# Design review: a nanobody against inorganic polyphosphate/ATP-NAD kinase

Target, inorganic polyphosphate/ATP-NAD kinase: MAAQMETIRPLVMVAETESGQSFEALAINEVSLFRQSYQAAKIRITIDGKVRLDELVCDGVMVATPAGSTAYNLSAQGPILPLEAPLLALTPVSPFRPRRWGGALLPKHVTVRMDLLETEKRPVNAVADNNEVKSVRSVTVREAPNSQVAILFDRNHSWDERILTEQFRH

Starting nanobody, numbered sequentially rather than by an antibody scheme: EVQLVESGGGLVQPGGSLTLSCAASGSTSDILISAWYRQAPGKKRELVAGIVGDRTLGYADSVKGRFTISRDNAKNSVYLQMNSLRAEDTAVYYCAVLEGIGLRMSHWGQGTLVTVSS

In silico complex, binder last:
């Protein structure tokens, strides 16, 4: 078993707070949104300019890279992705509505926009890896266009049938 | 909508080879993942291999090293090269695609029968 150096493109999070401030941060693993208090989050999800979910009611939601698919994404029952997969995982945390929506796989080049609804009642924080932005009203996530990060990976954690089968059952 | 037509099934001896084809037509621009499944008599349908664009996603353990999935972008076709065939590979093989929202395959072909027998 040998670790190897791989280059990846991180995600760029652009978060706008309720006060109108804008913050930008990189994430190697994921960008996540999570409710700040006991009230569930309500999130509109737009992918490449087209609204795909008018309203997701949940504890949270994340966009995970292949590198991050084994971290928070896995704990939220999202799919594990091989490092080379040209995909991102859009994974909800404790989704309440729609009841049967468990997430989606996205092409890596998409732009994901998440608009927070009813933010006065339902404040939400955004986190890019370890960088937290409190009380956001919108978050945009995309692959960084010109940034690459070298990381160490264990090549023996290759994709296996069980993971693929779980993702594509039915 | 998307329509999928499989071909290339047939009767083959153990150790032999077959190439399955899946031609996609119609509104193909939203296809994110293409995959091959198979269903043997009395068993659940199982995933065999998957591909995104020209990148392989993975193989069932039972077929690793013997089967290869590939894609011809010009023909909107996905292939499954099956080598070193065994009796347990006997099944109806299905082509399926995932369009880019949700986690369930959205369209399925009619299937093509592969029989591996002496």
């Amino acid at each position: 078993m040998a670790a190897q150096m791989e280059t990846i493109r991180p995600l760029v999070m652009v978060a706008e707070t309720e006060s109108g401030q804008s913050f930008e941060a990189l994430a190697i693993n994921e960008v996540s949104l999570f409710r700040q208090s006991y009230q569930a989050a309500k999130i509109r999800i737009t992918i490449d300019g087209k609204v795909r979910l008018d309203e997701l009611v949940c504890d949270g939601v994340m966009v995970a890279t292949p590198a991050g698919s084994t971290a928070y994404n896995l704990s939220a029952q999202g799919p594990i992705l091989p490092l080379e997969a040209p995909l991102l995982a859009l994974t909800p945390v404790s989704p309440f509505r729609p009841r049967r929506w468990g997430g989606a796989l996205l092409p890596k080049h998409v732009t994901v926009r998440m608009d927070l609804l009813e933010t006065e009642k339902r404040p939400v924080n955004a986190v890019a890896d370890n960088n937290e932005v409190k009380s956001v009203r919108s978050v945009t996530v995309r692959e960084a266009p010109n940034s690459q990060v070298a990381i160490l990976f264990d090549r023996n954690h290759s994709w296996d049938e069980r993971i693929l089968t779980e993702q594509f059952r039915h | 909508e998307v329509q999928l037509v499989e071909s290339g099934g047939g009767l083959v001896q153990p150790g032999g080879s077959l190439t399955l084809s899946c031609a996609a037509s119609g509104s193909t621009s939203d296809i994110l993942i293409s995959a091959w499944y198979r269903q043997a008599p009395g068993k659940k349908r199982e995933l065999v291999a998957g591909i995104v664009g020209d990148r392989t996603l993975g193989y069932a353990d039972s077929v690793k090293g013997r089967f290869t999935i590939s894609r011809d972008n010009a023909k909107n076709s996905v292939y499954l090269q099956m080598n070193s065939l065994r009796a347990e590979d006997t099944a109806v093989y299905y082509c399926a695609v995932l369009e880019g929202i949700g986690l369930r395959m959205s369209h399925w072909g009619q299937g093509t029968l592969v029989t591996v027998s002496s």

All structures and binding outcomes here are computer predictions, based on a modelled interface rather than on measurement.

## 1. Positions 52, 57 and 102

The first mutant changed the binder from V to I at position 52, L to T at position 57 and G to V at position 102. It ranked far worse than the starting design, which remained the baseline. In CDR2, V52 had rested against target P86 and L87, and L57 against target W159, while G102 in CDR3 had skimmed the target's G103–L105 stretch. The mutant could not be placed reliably, and no single replacement could be blamed.

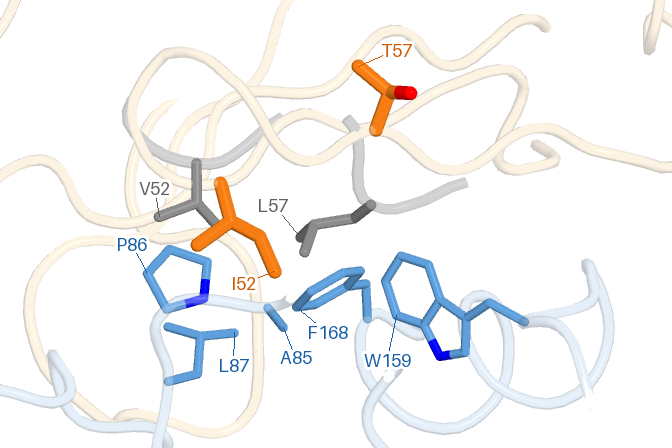
V to I at position 52 and L to T at position 57, overlaid on the baseline pose near target P86, L87 and W159, with old side chains gray, new ones orange and target residues blue. Here and below, any dashes link polar atoms that lie close in one sampled model; the text goes by what most predictions agree on, which may be fewer bonds.

## 2. Position 32

L to V at position 32, in CDR1, made predicted binding far weaker. The leucine had nestled among target L87, L105, L106 and P107, whereas the mutant had no dependable binding geometry. Valine is also hydrophobic but is shorter and branches nearer the backbone, so it probably could not reach across this patch.

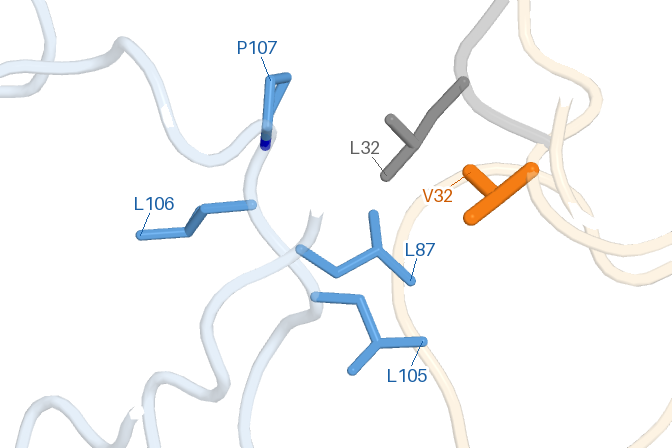
L to V at position 32, beside target L87, L105, L106 and P107.

## 3. Positions 32, 33 and 104

Together, L to M at position 32, I to M at position 33 and R to F at position 104 were predicted to be very harmful. Next to binder L32, I33 had grazed target L105 and F168, while binder R104 had leaned on target H170. Flexible methionines may have fitted less well than branched side chains, but the modelled complex was too uncertain to tell.

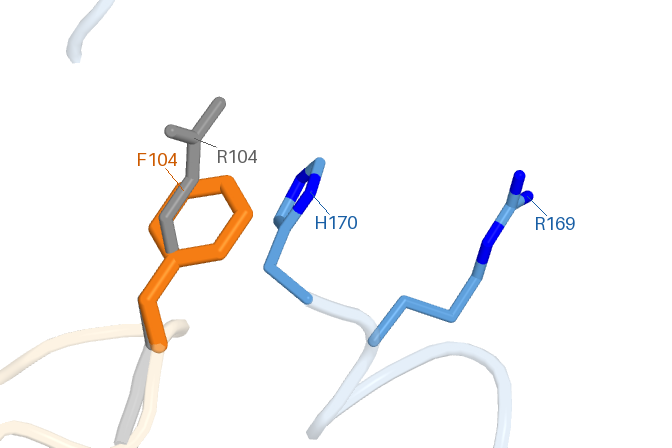
R to F at position 104, overlaid on the baseline pose near target R169 and H170.

## 4. Positions 33, 58 and 105

This mutant combined I to H at position 33, G to I at position 58 and M to W at position 105, and its predicted affinity was far lower. Binder M105 had lain against target F168, with I33 at that ring's edge, and binder G58 had brushed target W159. No reliable pose emerged. Extra bulk against the target helix bearing these aromatics was one possible cause.

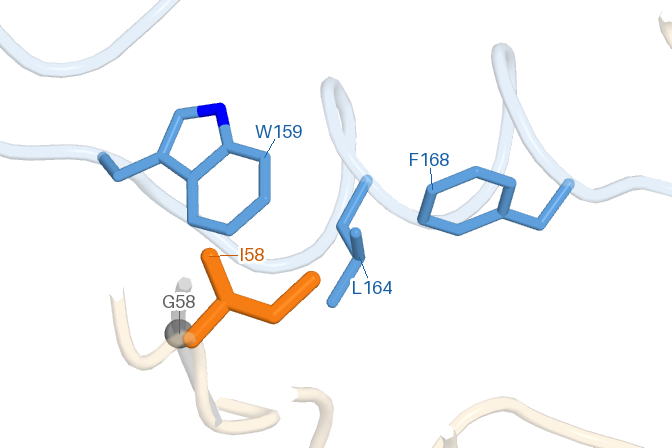
G to I at position 58, superimposed on the baseline pose near target W159, L164 and F168.

## 5. Positions 33, 57 and 101

With I to V at position 33, L to I at position 57 and I to Q at position 101, the binder ranked far worse. Its L57 had met target W159 and its I101 target R52, but the new contacts could not be established. Either the reshaped hydrocarbon side chains or the polar glutamine could have spoiled nonpolar packing.

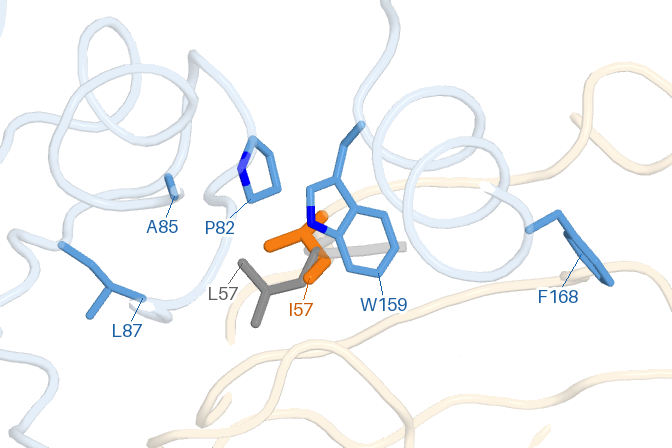
L to I at position 57, near target A85, L87 and W159.

## 6. Position 103

L to S at position 103, in CDR3, was predicted to be harmless, ranking about level with the baseline, and was not carried forward. Leucine had covered target G103, A104 and L105, while serine only grazed target G103 and Q167. Losing that packing without a clear penalty suggested that this position did not need a hydrophobic side chain.

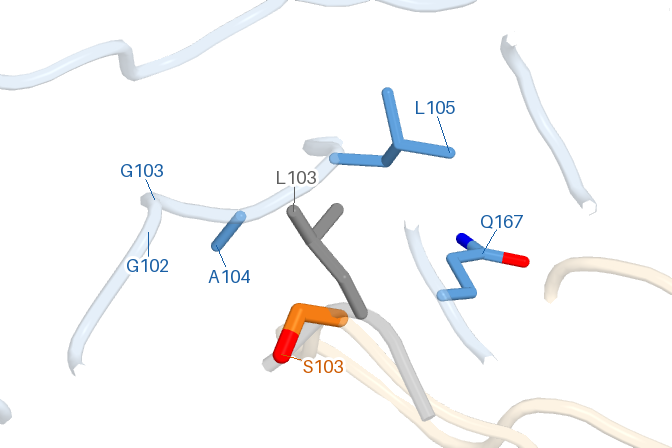
L to S at position 103, near target G103, A104, L105 and Q167.

## 7. Position 98

After L to R at position 98, the nanobody was predicted to bind far more weakly. This CDR3 leucine had made only glancing contact with target L105, and the mutant's placement was uncertain. So light a contact did not explain the loss. A charge may have been unwelcome in these nonpolar surroundings, or leucine may have supported the loop.

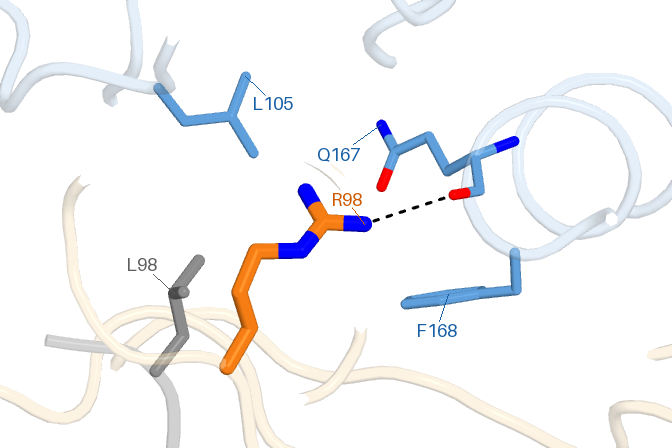
L to R at position 98, near target L105, Q167 and F168.

## 8. Position 98

L to F at position 98 also ranked far worse. Leucine's light touch on target L105 gave way to a complex that could not be modelled with confidence. Because phenylalanine is nonpolar, charge alone could not account for both results here, and a need for leucine's size and shape seemed likelier.

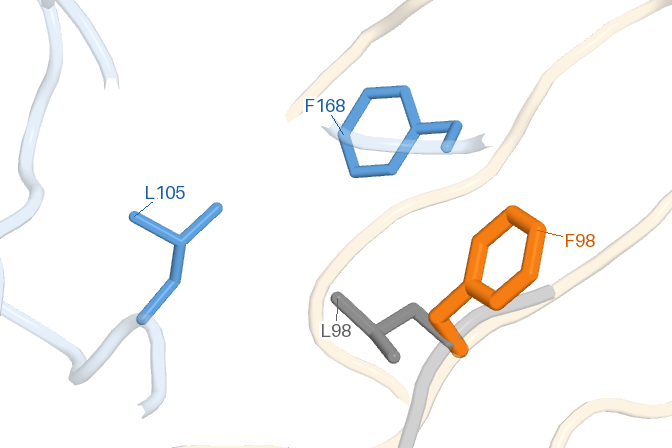
L to F at position 98, overlaid on the baseline pose near target L105 and F168.

## 9. Positions 50, 58 and 100

The replacements were G to M at position 50, G to R at position 58 and G to K at position 100. Predicted binding was far weaker. Binder G50 had lacked a steady partner, while G58 and G100 had just reached target W159 and L105, respectively. Long side chains may have crowded the interface or distorted the loops, although no trustworthy pose was available to show it.

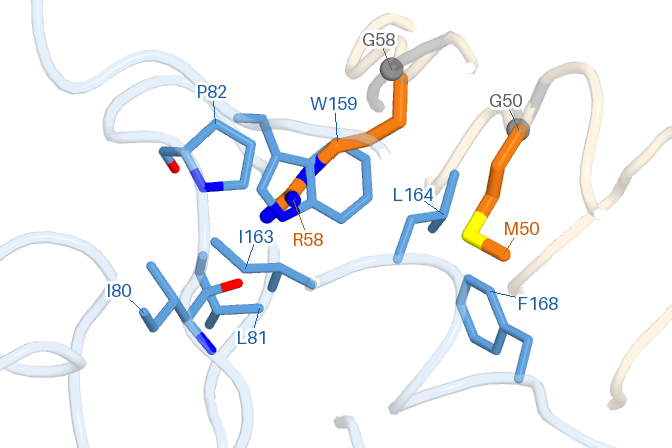
G to R at position 58 and G to M at position 50, superimposed on the baseline pose near target W159, L164 and F168.

## 10. Position 100

G to N at position 100 lowered predicted affinity. The glycine had only skimmed target L105, and the asparagine mutant had no well-defined placement. Glycine permits backbone angles that are difficult for most residues, so its value here may have lain in shaping CDR3.

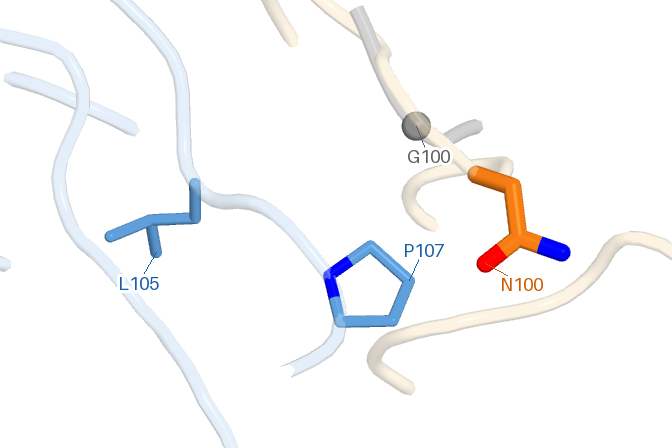
G to N at position 100, beside target L105 and P107.

## 11. Positions 98, 101 and 104

Combining L to G at position 98, I to F at position 101 and R to E at position 104 was predicted to be very harmful. The original residues had, respectively, grazed target L105 and rested on target R52 and H170; their successors could not be located reliably. Losing binder L98 was a plausible cause, given mutants 7 and 8, but the three effects were not separated.

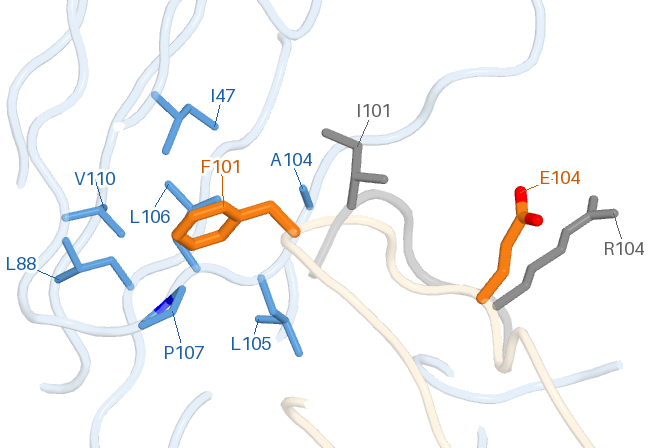
I to F at position 101 and R to E at position 104, overlaid on the baseline pose near target I47, A104, L105 and L106.

## 12. Positions 55, 103 and 104

This mutant carried R to H at position 55, L to R at position 103 and R to E at position 104. It was predicted to bind far more tightly and became the baseline.

Binder H55 kept arginine's hydrogen bond to the backbone of target E84 and added packing against target E84 and P86. Binder R103 exchanged leucine's contact with target L105 for one with P79 and hydrogen-bonded to the backbone of target Q77 and G102, while its own backbone bonded to target T165. Binder E104 gave up target H170 and only brushed T165 and Q167. Arginine's reach and hydrogen-bond donors plausibly suited the target's loop carbonyls, but no replacement could be credited alone.

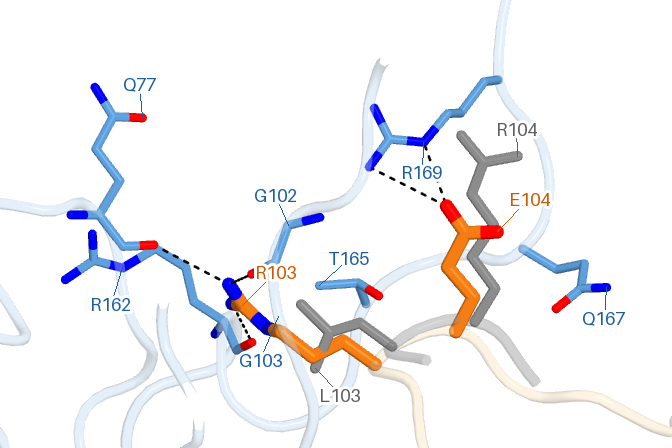
L to R at position 103 and R to E at position 104, near target Q77, G102, T165 and Q167.

## 13. Position 102

G to N at position 102 ranked worse than the new baseline. The glycine had formed a backbone-to-backbone hydrogen bond with L105 in a target strand. Asparagine lost that bond and only grazed target A104 and L105, while binder I101 slipped off target A104. A side chain here probably kept the two backbones apart, consistent with the valine in mutant 1.

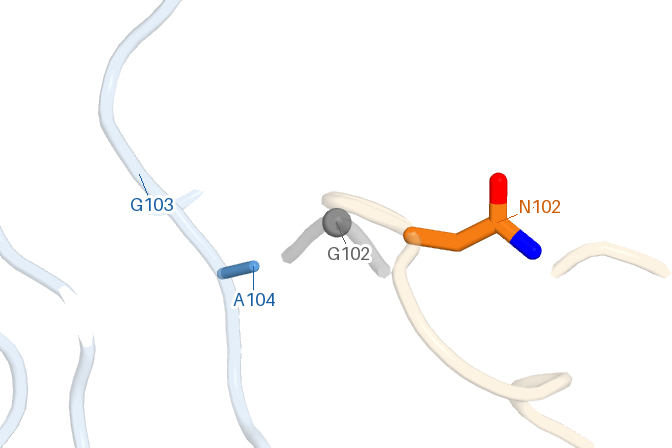
G to N at position 102, beside target G103 and A104.

## 14. Positions 58, 101 and 106

G to V at position 58, I to W at position 101 and S to H at position 106 together gave far lower predicted affinity. Yet each gained contacts. Valine pressed on target W159 and L164, histidine reached target F168, and tryptophan extended beyond target R52 and A104 into a pocket lined by I47, L53, L90, W101 and L106.

However, the binder shifted, and its H55 lost both the hydrogen bond to target E84 and the packing against E84 and P86. The combined bulk may have won local contacts at the expense of the overall fit.

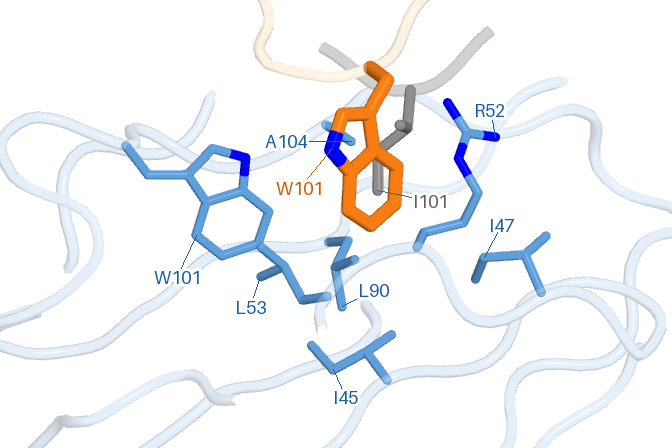
I to W at position 101, among target I47, R52, L53, L90 and W101.

## 15. Position 50

On its own, G to M at position 50 was predicted to be very harmful. Glycine had lightly touched target W159, whereas methionine settled against target F168, as did binder I33. Binder R103 gained packing on target G102 but lost its hydrogen bond to target Q77. The bond from binder H55 to target E84 also went, along with binder I101's contact with target A104. Filling the space at this glycine apparently disturbed distant parts of the interface.

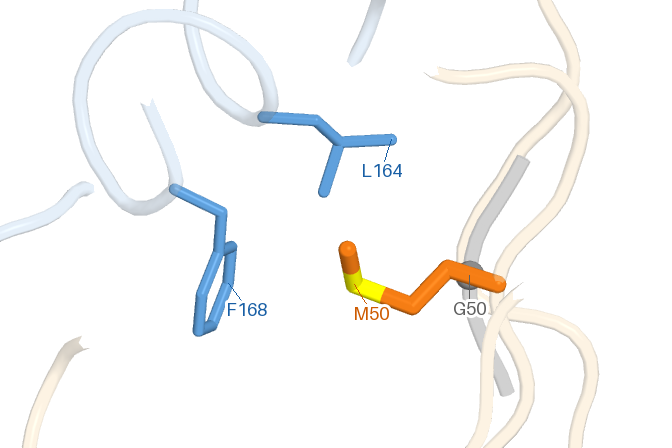
G to M at position 50, beside target L164 and F168.

## 16. Position 101

I to F at position 101 made predicted binding far stronger, and this mutant became the baseline. Isoleucine had contacted target R52 and A104. Phenylalanine kept both, added target I47, L53, L90, W101 and L106, and formed a backbone-to-backbone hydrogen bond with target L105, although binder R103 lost its packing on target A104.

The aromatic ring probably filled a hydrophobic pocket that isoleucine had left largely empty. The same replacement had appeared in mutant 11, which suggested that the loss there came from its sequence context, most likely the removal of binder L98.

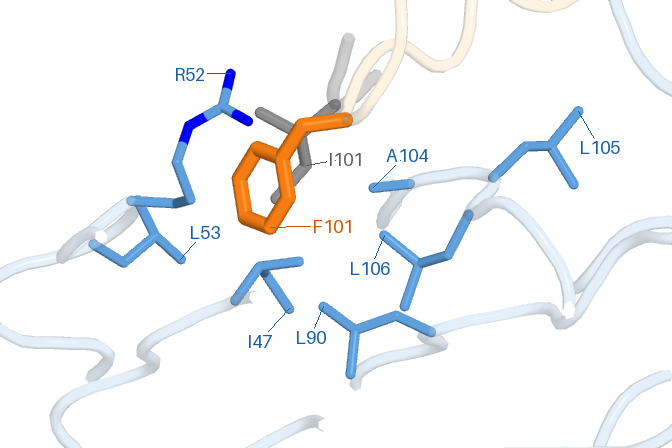
I to F at position 101, among target I47, R52, L53, L90, A104 and L106.

## 17. Position 59

With Y to K at position 59, predicted affinity was lower. Tyrosine had made no lasting target contact, and lysine only brushed target E161, while binder H55 lost its hydrogen bond to target E84. The nearby opposite charge brought no net benefit, perhaps because tyrosine had helped hold CDR2 in shape.

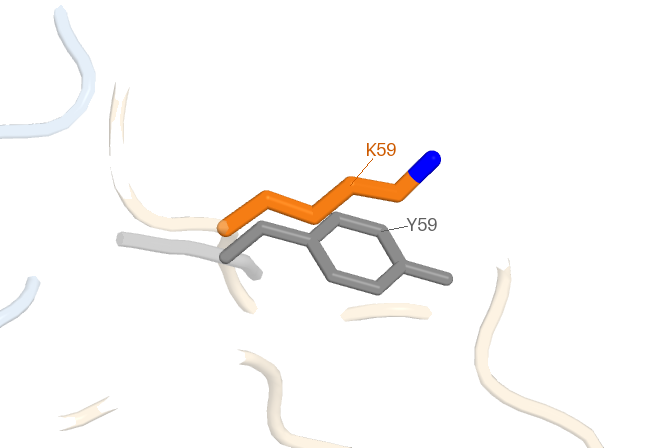
Y to K at position 59, with no target residue near enough to be drawn.

## 18. Positions 59, 104 and 105

A mutant with Y to H at position 59, E to R at position 104 and M to L at position 105 ranked worse. Histidine grazed target W159, and arginine traded glutamate's faint contact with target H170 for equally faint ones with Q167 and R169. Leucine lay on target F168 as methionine had, and binder L47 gained contact with target W159. These contacts did not explain the decline.

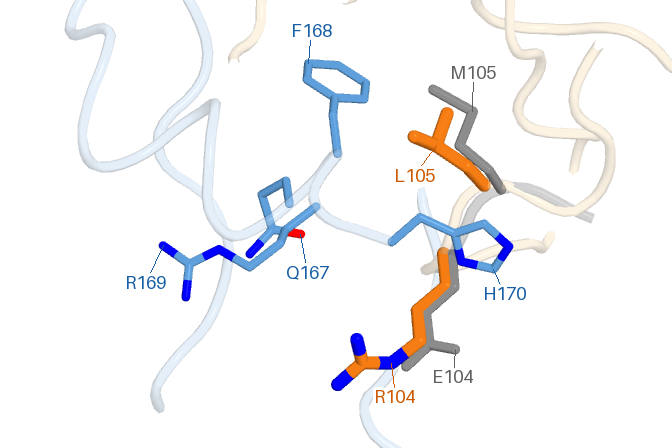
M to L at position 105 and E to R at position 104, near target Q167, F168, R169 and H170.

## The best design and what the predictions favored

Mutant 16 was the best overall, ranking far better than the start with a confidently modelled interface. It carried R to H at position 55, I to F at position 101, L to R at position 103 and R to E at position 104.

Final sequence: EVQLVESGGGLVQPGGSLTLSCAASGSTSDILISAWYRQAPGKKRELVAGIVGDHTLGYADSVKGRFTISRDNAKNSVYLQMNSLRAEDTAVYYCAVLEGFGREMSHWGQGTLVTVSS

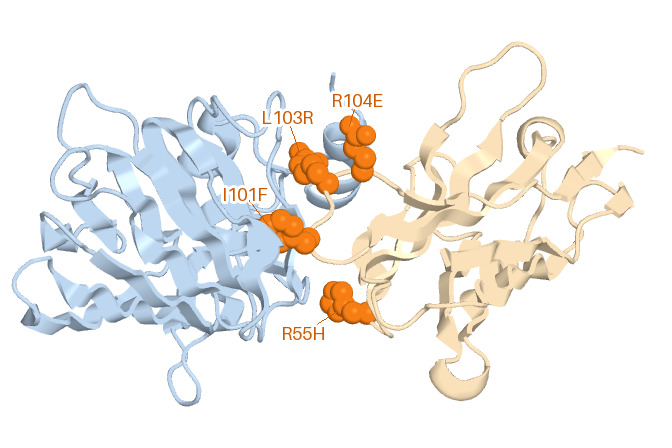
The whole final complex, with the target pale blue, the binder pale orange and side chains that differ from the start as orange spheres.

The predictions favored a binder anchored around the target's A104–P107 strand. That meant phenylalanine at binder position 101 for the hydrophobic pocket, glycine at 102 for backbone pairing with target L105, and leucine's reach at 32. Binder V52 and H55 held the target's E84–L87 stretch through nonpolar packing and a hydrogen bond, with binder L57 alongside on target A85. Hydrophobic L47 and M105 of the binder met L164 and F168 on the target helix.

Binder H55, R103 and E104 were favored as a set. Position 103 had also tolerated serine, and in the final model its arginine mainly packed against target P79 and G103.

The predictions argued against shortening binder L32, replacing L98 or Y59, or adding side chains at G50, G100 or G102. Binder I33 and G58 deserved similar caution, though they were changed only in combinations. Above all, the predictions favored filling the pocket while preserving the surrounding fit, since every mutant seen to lose the hydrogen bond from binder H55 to target E84 ranked worse, whatever contacts it gained.